# Reading a Designed Interface, Edit by Edit: A Minibinder for a YbaK-Domain Protein

The target is the YbaK/aminoacyl-tRNA synthetase-associated domain-containing protein from Microgenomates group.

Target sequence: MMKNVLDLLDSLDVKYVKHDHPAVFTCDEADKYWVNTQAAHTKNLFLKAEKPPHKYFLYILECKKRADLKQLAMNLGTDRLTFGKENELKQILGLTPGSVSPFGLINDKDHQVTVLIDHELSTMNYLLFHPNTNTATLEISRAGFDLFLNHTGHLAHPV

Starting binder sequence: QPLPPFVFSEEEKEEIRARIRRKVRRFIRRMRAAEAGEEVEEEEDEDDDDSAIMSNLMVSEEDLEDAAIDAYEWREEERRRRR

Predicted structure:
């Protein structure tokens, strides 16, 4: 839930700006709320490698960039990447459709998810994420985001 | 040596894209109605690949369309391998 995300960030002294807005369901829809900012508007793809045992990924990239999953799979040396299913999203990240975000990584206690960050984002000072809800967006420094990932036991791998 | 990857024609891809766009917009309409407190009858297409695509909505529509094409191509490859 969003309150648990905000409480965790507060306990880690991670600063953020919270923006409330009507519910949004796609990146294209959300873009209309983000003008005059230097923060990167991210999208988050929950992916799996098709062949069992499935490897899982959370791929973070800028909303306007088209995801090329075939190229990503080649670069990673994995088999074909597809979206993780709803039951996998719930079981691994504790998230529901429309709320995929890296803050669900607090629920990945077995560290099944490898976090990938698009190289074009790796130098951005501020990022926008949904805090496990589609009615709010958090603006967080990249350093603050890295502190959160360290707390969950994950590392963002540039791709 | 294994069979080459199956690839839909551009016309077939466009048909798939149009179908996925309609499903996404219908799914979003149902989610909005549910959030407004309206009773919404569940009339879901239980295609497993479509369900996975809908679970990742906070992306662009193009990402969802691309993912569907990839999933359907892989599914067709598996079907042909069994024959």
């Amino acid at each position: 839930m969003m309150k648990n995300v905000l409480d965790l960030l507060d306990s880690l002294d991670v600063k953020y700006v919270k923006h409330d807005h009507p519910a949004v369901f796609t990146c294209d829809e959300a873009d209309k709320y983000w003008v005059n900012t230097q923060a990167a508007h991210t999208k988050n793809l929950f992916l799996k490698a098709e062949k069992p045992p499935h490897k899982y990924f959370l791929y973070i990239l800028e909303c306007k960039k088209r995801a090329d999953l075939k190229q990503l799979a080649m670069n990673l040396g994995t088999d074909r990447l597809t979206f993780g299913k709803e039951n996998e999203l719930k079981q691994i990240l504790g998230l529901t459709p429309g709320s995929v975000s890296p803050f669900g990584l607090i629920n990945d206690k077995d560290h099944q998810v490898t976090v990938l960050i698009d190289h074009e984002l790796s130098t951005m000072n501020y990022l926008l994420f949904h805090p496990n809800t589609n009615t709010a967006t958090l603006e967080i420094s990249r350093a603050g985001f890295d502190l959160f990932l360290n707390h969950t036991g994950h590392l963002a791998h540039p791709v | 040596q294994p069979l080459p990857p199956f690839v839909f024609s551009e016309e077939e891809k466009e048909e798939i894209r149009a179908r996925i766009r309609r499903k996404v917009r219908r799914f979003i309409r149902r989610m909005r109605a549910a959030e407004a407190g309206e009773e919404v009858e569940e009339e879901e297409d239980e295609d497993d690949d479509d369900s996975a695509i809908m679970s990742n909505l906070m992306v662009s529509e193009e990402d969802l369309e691309d993912a569907a094409i990839d999933a359907y191509e892989w599914r067709e490859e598996e079907r042909r391998r069994r024959r």

The structures and the changes in binding described here are a computational model's predictions; none of them was measured.

## Helix 3 and the residues leading into it

The first mutant combines S55A + E61Y. In the starting design, binder S55 sits on helix 2, where its side chain hydrogen-bonds to the backbone of target G84 and rests against E86. Binder E61, at the start of helix 3, uses its own backbone to hydrogen-bond to D28. By the model's reckoning, the S55A + E61Y variant is a stronger binder than the starting design, so both edits carry forward into the working design. A55 keeps the contact with E86 but gives up the bond to G84. Y61 keeps the backbone bond to D28 and now lies against T26 and D28, while neighboring L57 gains contact with F25. The tyrosine's larger surface may account for some of the gain, though the pair was not tested apart.

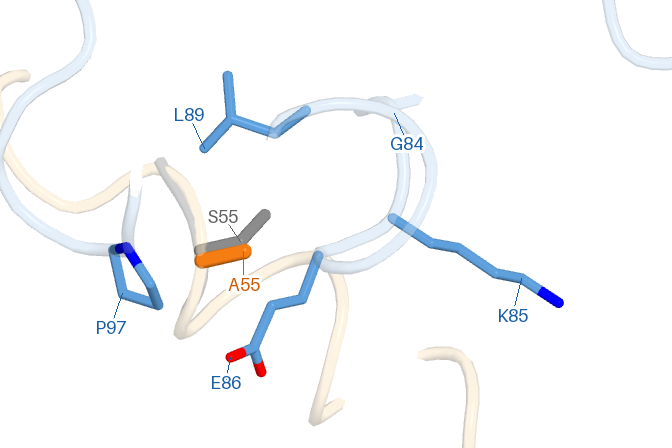
Close-up of S55A, with the old side chain in gray, the new one in orange and target residues G84, K85, E86, L89 and P97 in blue. In every panel, a dashed line is a polar contact in that particular model; the text follows the consensus of the predictions, so the two can differ.

Next comes D63L, further along helix 3. Binder D63 forms a salt bridge with target K43, and its side chain also hydrogen-bonds to the backbone of A67. In the presence of D63L, predicted binding to the target appears greatly diminished, and the working design stays as it was. The model does not settle on a reliable placement for L63, so its new contacts cannot be read. A likely reason is that leucine has neither the charge to pair with K43 nor a polar group to bond with A67.

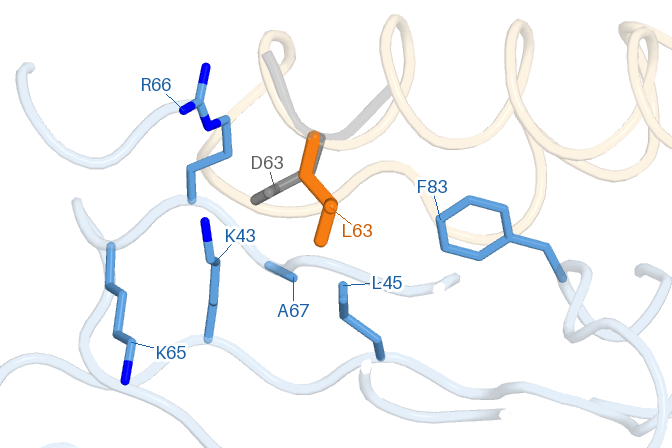
Close-up of D63L with target residues K43, L45, K65, R66, A67 and F83.

The E73G mutant changes a residue nearer the end of helix 3, where binder E73 makes a salt bridge with target K70. Predicted binding strength for the E73G variant seems about level with the working design, which is kept unchanged. G73 has no lasting contact with the target. Around it, binder D70 leaves its packing against K70 and pairs with R80, while E77 loses its own salt bridge to R80. The new D70 pairing may offset the lost charges, which would explain why so little changes overall.

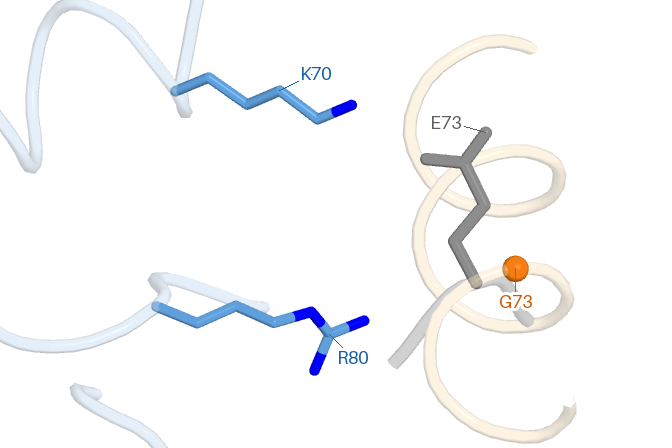
Close-up of E73G with target residues K70 and R80.

L57I + D63E returns to position 63 and adds an edit in the loop before helix 3. In the working design, L57 packs against target F25, and D63 still pairs with K43 and bonds to the backbone of A67. Predicted binding verdict, L57I + D63E in the binder: much worsened. The working design does not change. Neither new side chain is placed with confidence, so the contacts offer no direct explanation. Glutamate keeps the negative charge but is longer than aspartate, and that extra length may not suit this spot; the share owed to L57I is unknown.

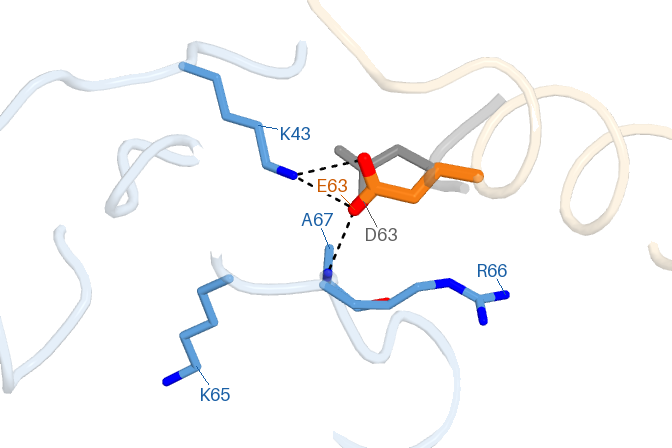
Close-up of D63E with target residues K43, K65, R66 and A67.

In the W74H mutant, the edit lies toward the far end of helix 3. Binder W74 packs against target E50 and R80. Engineered into the working design, the W74H mutation is predicted to tighten binding to the target, and it joins the working design. H74 stays against R80 and hydrogen-bonds to E50. D70 also gains a salt bridge with R80, as E77 gives one up. Histidine is smaller than tryptophan and more polar, which may suit a surface lined with charged residues.

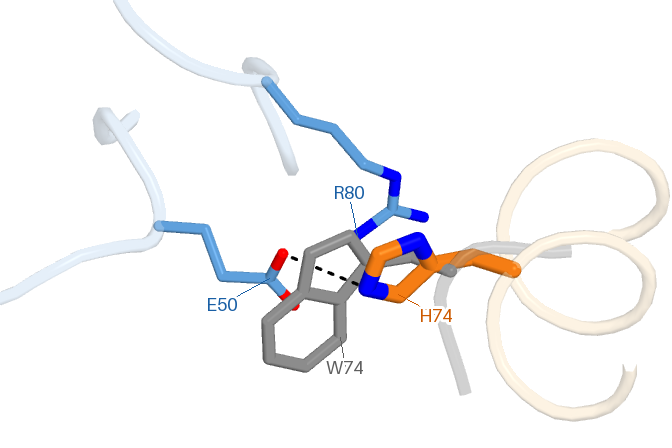
Close-up of W74H with target residues E50 and R80.

## Around target F25 and F83

I28Y moves to helix 1, where binder I28 packs against target F25. By the model's reckoning, the I28Y variant is a weaker binder than the working design, so the edit is dropped. Y28 still packs against F25, and its side chain adds a hydrogen bond to that residue's backbone. Nearby, however, binder R32 loses both its bond to the backbone of A23 and its salt bridge with E29, and L57 comes away from F25. The larger tyrosine may be crowding these neighbors.

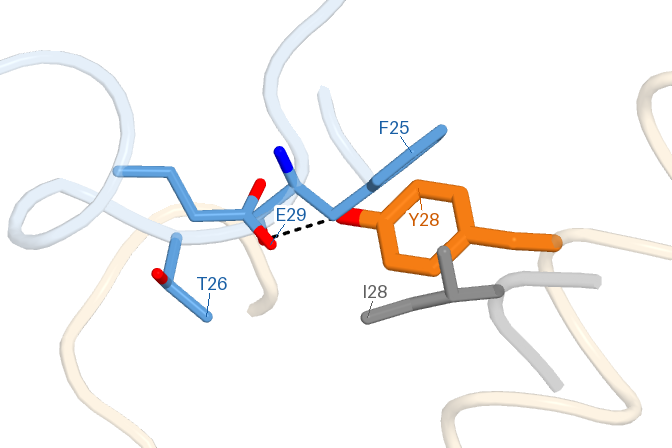
Close-up of I28Y with target residues F25, T26 and E29.

The I53V + S60N mutant pairs a helix 2 position with one in the loop. Binder I53 makes only slight contact with target F83, and S60 lies lightly against C27, D28, K43 and C63. In the presence of I53V + S60N, predicted binding to the target appears diminished, and neither edit is kept. V53 packs more fully on F83, while N60 packs against C27 and hydrogen-bonds to K43. N56 and L64 also gain contacts, with F46 and F83 respectively. Y61, though, loses both its backbone bond to D28 and its packing there, a loss that may outweigh the gains.

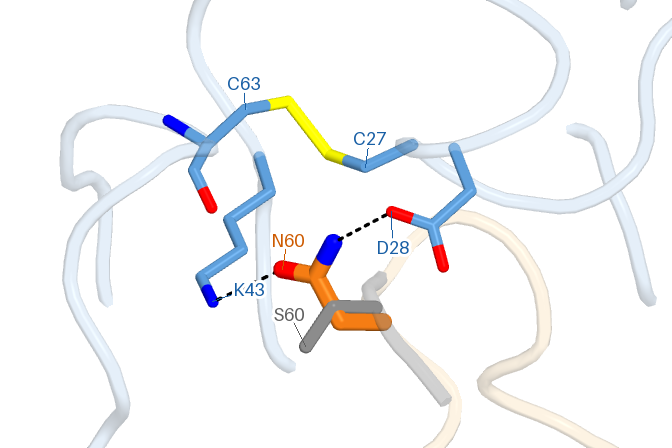
Close-up of S60N with target residues C27, D28, K43 and C63.

A52T + N56F changes two helix 2 residues. Binder A52 packs against target F83 and K85. The side chain of N56 hydrogen-bonds to the backbones of F46 and G84 and also touches F83. Predicted binding strength for the A52T + N56F variant seems far lower than for the working design, which stands. T52 keeps no steady contact, whereas F56 packs against F46, F83 and V100. Elsewhere, Y61 leaves T26 and H74 loses its bond to E50. Phenylalanine's side chain cannot replace the hydrogen bonds N56 made, a plausible part of the cost.

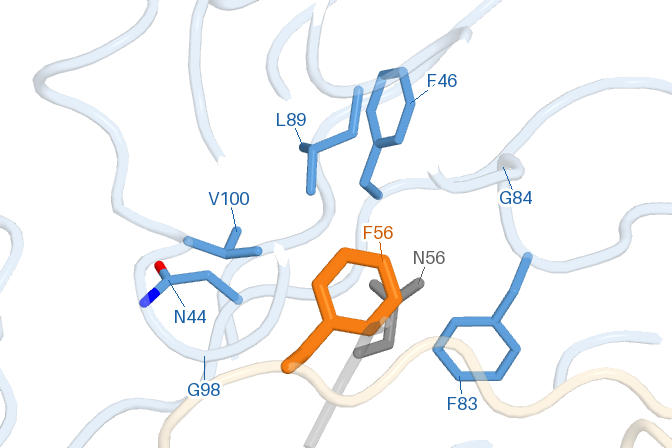
Close-up of N56F with target residues N44, F46, F83, G84, L89, G98 and V100.

With R32L + L57A, the edits fall on two binder residues that both pack against target F25. R32 also bonds through its side chain to the backbone of A23 and forms a salt bridge with E29. Predicted binding verdict, R32L + L57A in the binder: worsened. Both edits are set aside. L32 retains only the packing on F25, and A57 makes little more than light contact with F25 and T26. New contacts do appear, including a backbone-to-backbone bond between A55 and G98 and a bond from S60 to K43. Uncharged leucine cannot pair with E29, which may explain part of the decline.

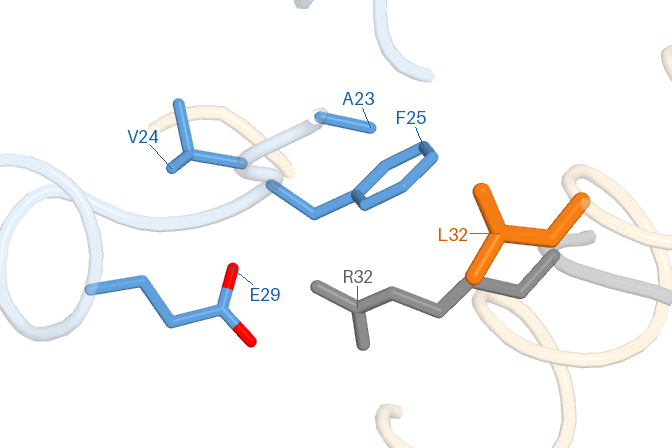
Close-up of R32L with target residues A23, V24, F25 and E29.

I53K + N56A revisits two helix 2 positions. As before, binder I53 lies lightly against target F83, while N56 packs there and bonds to the backbones of F46 and G84. Engineered into the working design, the I53K + N56A mutations are predicted to loosen binding to the target by a large margin, and they are not retained. K53 finds no steady partner, and A56 makes only slight contact with F25 and T26. R32 loses its bond to A23, A55 its packing on E86, and Y61 its backbone bond to D28. Alanine's short side chain cannot form the hydrogen bonds N56 supplied, which may contribute.

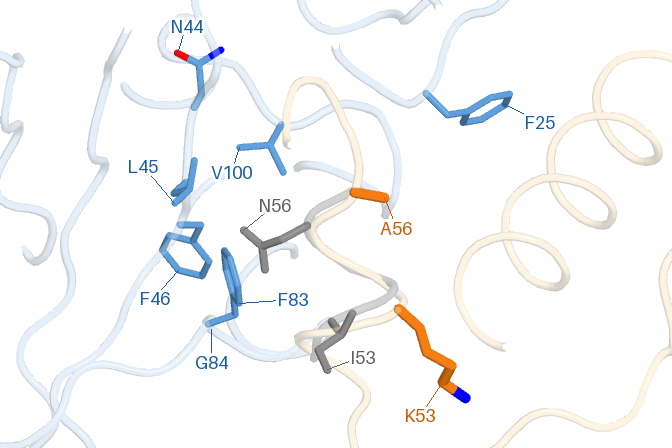
Close-up of N56A and I53K with target residues F25, N44, L45, F46, F83, G84 and V100.

## The loop and the helix before it

M58Y is an edit in the loop. Binder M58 packs against target V24, F25, T26 and H130, and its backbone pairs with that of F25. By the model's reckoning, the M58Y variant is about as good a binder as the working design, which is left unchanged. Y58 covers the same four residues, reaches C27 and A30 as well, and hydrogen-bonds to H41. The backbone pairing with F25 no longer appears, and its loss may cancel what the larger side chain gains.

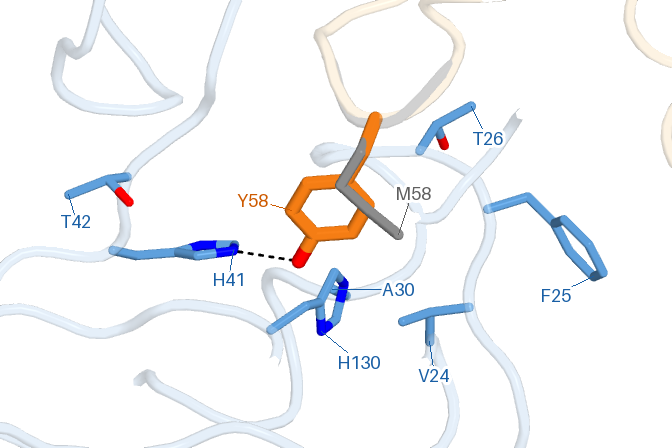
Close-up of M58Y with target residues V24, F25, T26, A30, H41, T42 and H130.

The I53F mutant tests position 53 by itself. Binder I53, on helix 2, makes slight contact with target F83. In the presence of I53F, predicted binding to the target appears diminished, and isoleucine remains in the working design. F53 does pack on F83, and N56 picks up contact with F46. Meanwhile, R32 loses its bond to the backbone of A23 and Y61 its packing on D28. The bulk of phenylalanine may disturb the surrounding fit more than the added contact helps.

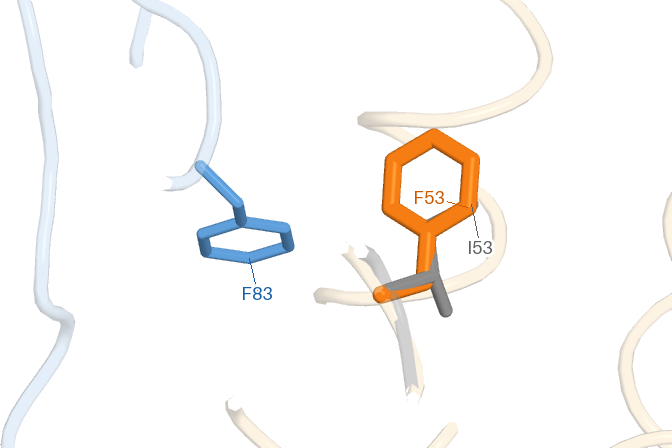
Close-up of I53F with target residue F83.

I53M + L57H combines that position with one in the loop. I53 is again lightly placed by target F83, and L57 packs against F25. Predicted binding strength for the I53M + L57H variant seems lower than for the working design, so neither edit advances. M53 packs on F83. H57 touches F25 and G98 and bonds through its side chain to the backbone of G98, while A55 gains a backbone pairing with G98 too. Against this, N56 loses its bond to G84 and V59 its backbone pairing with C27. Those lost hydrogen bonds may matter more than the new ones.

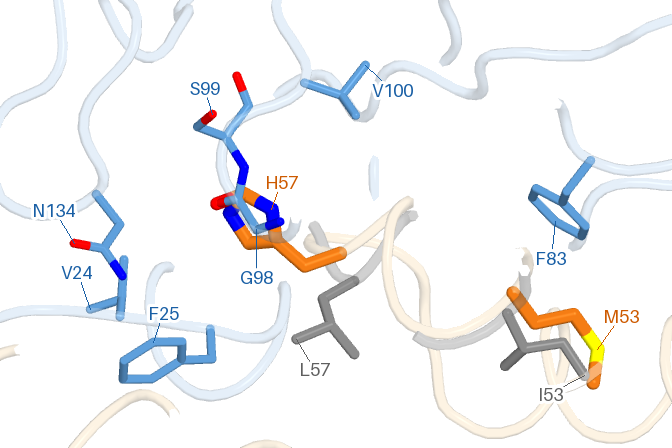
Close-up of L57H and I53M with target residues V24, F25, F83, G98, S99, V100 and N134.

## Helix 1 and its partners

I28W + N56M joins a helix 1 edit to one on helix 2. Binder I28 packs against target F25, and N56 bonds to the backbones of F46 and G84 while touching F83. Predicted binding verdict, I28W + N56M in the binder: much worsened. The working design is retained. W28 still packs on F25, and M56 gains broad contact with L45, F46, F83 and V100. However, R32 loses its bond to A23, V59 its pairing with C27, and Y61 its packing on T26. Methionine brings greasy contact but no replacement for N56's hydrogen bonds, a possible factor alongside the bulkier W28.

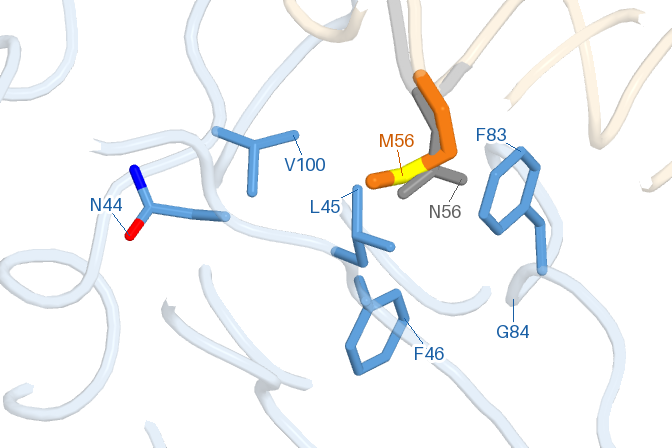
Close-up of N56M with target residues N44, L45, F46, F83, G84 and V100.

E35Q + N56Q also spans helices 1 and 2. Binder E35 lies lightly near target A23, F25 and N134; N56 has the same bonds to F46 and G84 and the same contact with F83. Engineered into the working design, the E35Q + N56Q mutations are predicted to tighten binding to the target, and both are carried forward. Q35 hydrogen-bonds to N134. Q56 bonds through its side chain to the backbones of N44 and F46 and packs against L45 and F83. Some contacts shift: L57 moves from F25 to G98, and A52 leaves K85. Glutamine keeps asparagine's polar amide on a longer side chain, which may help at position 56, but the two edits' shares cannot be separated.

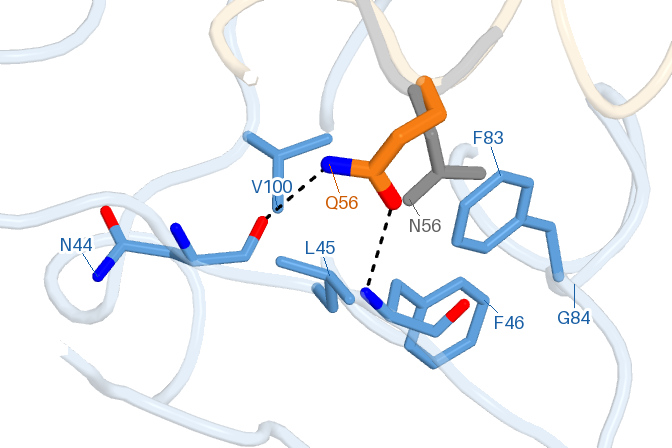
Close-up of N56Q with target residues N44, L45, F46, F83, G84 and V100.

M31L + D63K pairs another helix 1 residue with the helix 3 aspartate. Binder M31 packs against target F25, while D63 holds its salt bridge with K43 and its bond to the backbone of A67. By the model's reckoning, the M31L + D63K variant is a far weaker binder than the working design, and both edits are discarded. Neither new side chain has a dependable placement. Lysine would bring a positive charge toward K43, so repulsion is a likely contributor; the effect of M31L remains unknown.

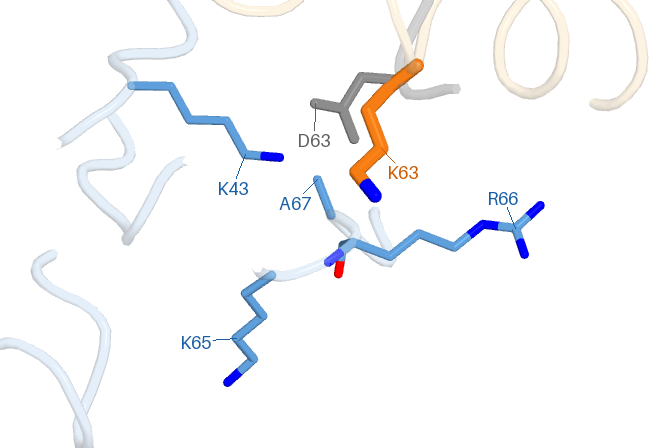
Close-up of D63K, with the variant laid onto the earlier design's pose, and target residues K43, K65, R66 and A67.

The overall best is therefore the working design carrying S55A, E61Y, W74H, E35Q and N56Q. It is predicted to bind far more strongly than the starting design.

Final binder sequence: QPLPPFVFSEEEKEEIRARIRRKVRRFIRRMRAAQAGEEVEEEEDEDDDDSAIMAQLMVSYEDLEDAAIDAYEHREEERRRRR

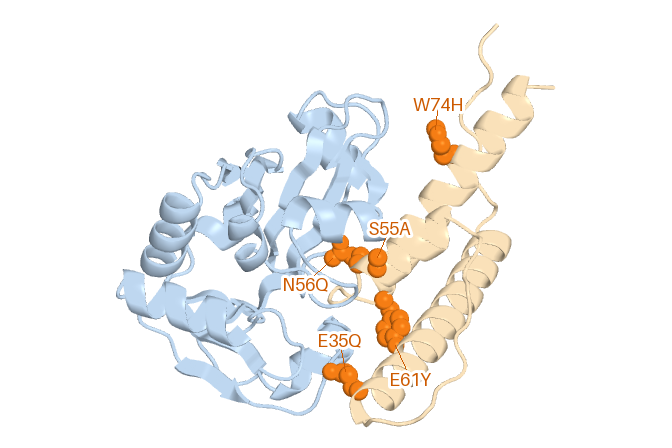
The whole final complex, with the target in pale blue, the binder in pale orange and the side chains that differ from the start shown as orange spheres.

## What this target wants from a binder

The predictions most consistently favor aspartate at binder position 63, facing target K43 and the backbone of A67. Leucine alone was far weaker, and glutamate and lysine were too, each alongside another edit. Both the negative charge and the short length seem to matter.

Position 56 appears to want a polar amide that can bond to the target's backbone near F46. Phenylalanine, alanine and methionine all accompanied large predicted losses, while glutamine arrived with a gain; every one of these tests included a second edit.

Around F25, the predictions favor isoleucine at 28 over tyrosine, with tryptophan also faring badly in a pair. Arginine at 32 is worth keeping for E29 and A23, though its replacement was tested only together with L57A. Position 58 accepts methionine or tyrosine about equally. At 53, isoleucine is the safest choice: phenylalanine alone was weaker, as were the pairs containing valine, lysine or methionine, even when contact with F83 grew.

Near R80, histidine at 74 is favored over tryptophan, although its bond to E50 is absent from the final model. E73 seems dispensable. A55 and Y61 are favored as a pair, as are Q35 and Q56, without a clear division of credit.

What to avoid, then, is trading a well-placed charge or hydrogen bond for greasy bulk, or judging an edit by its new contacts alone. Several weaker mutants gained contacts at the edited position while losing them nearby.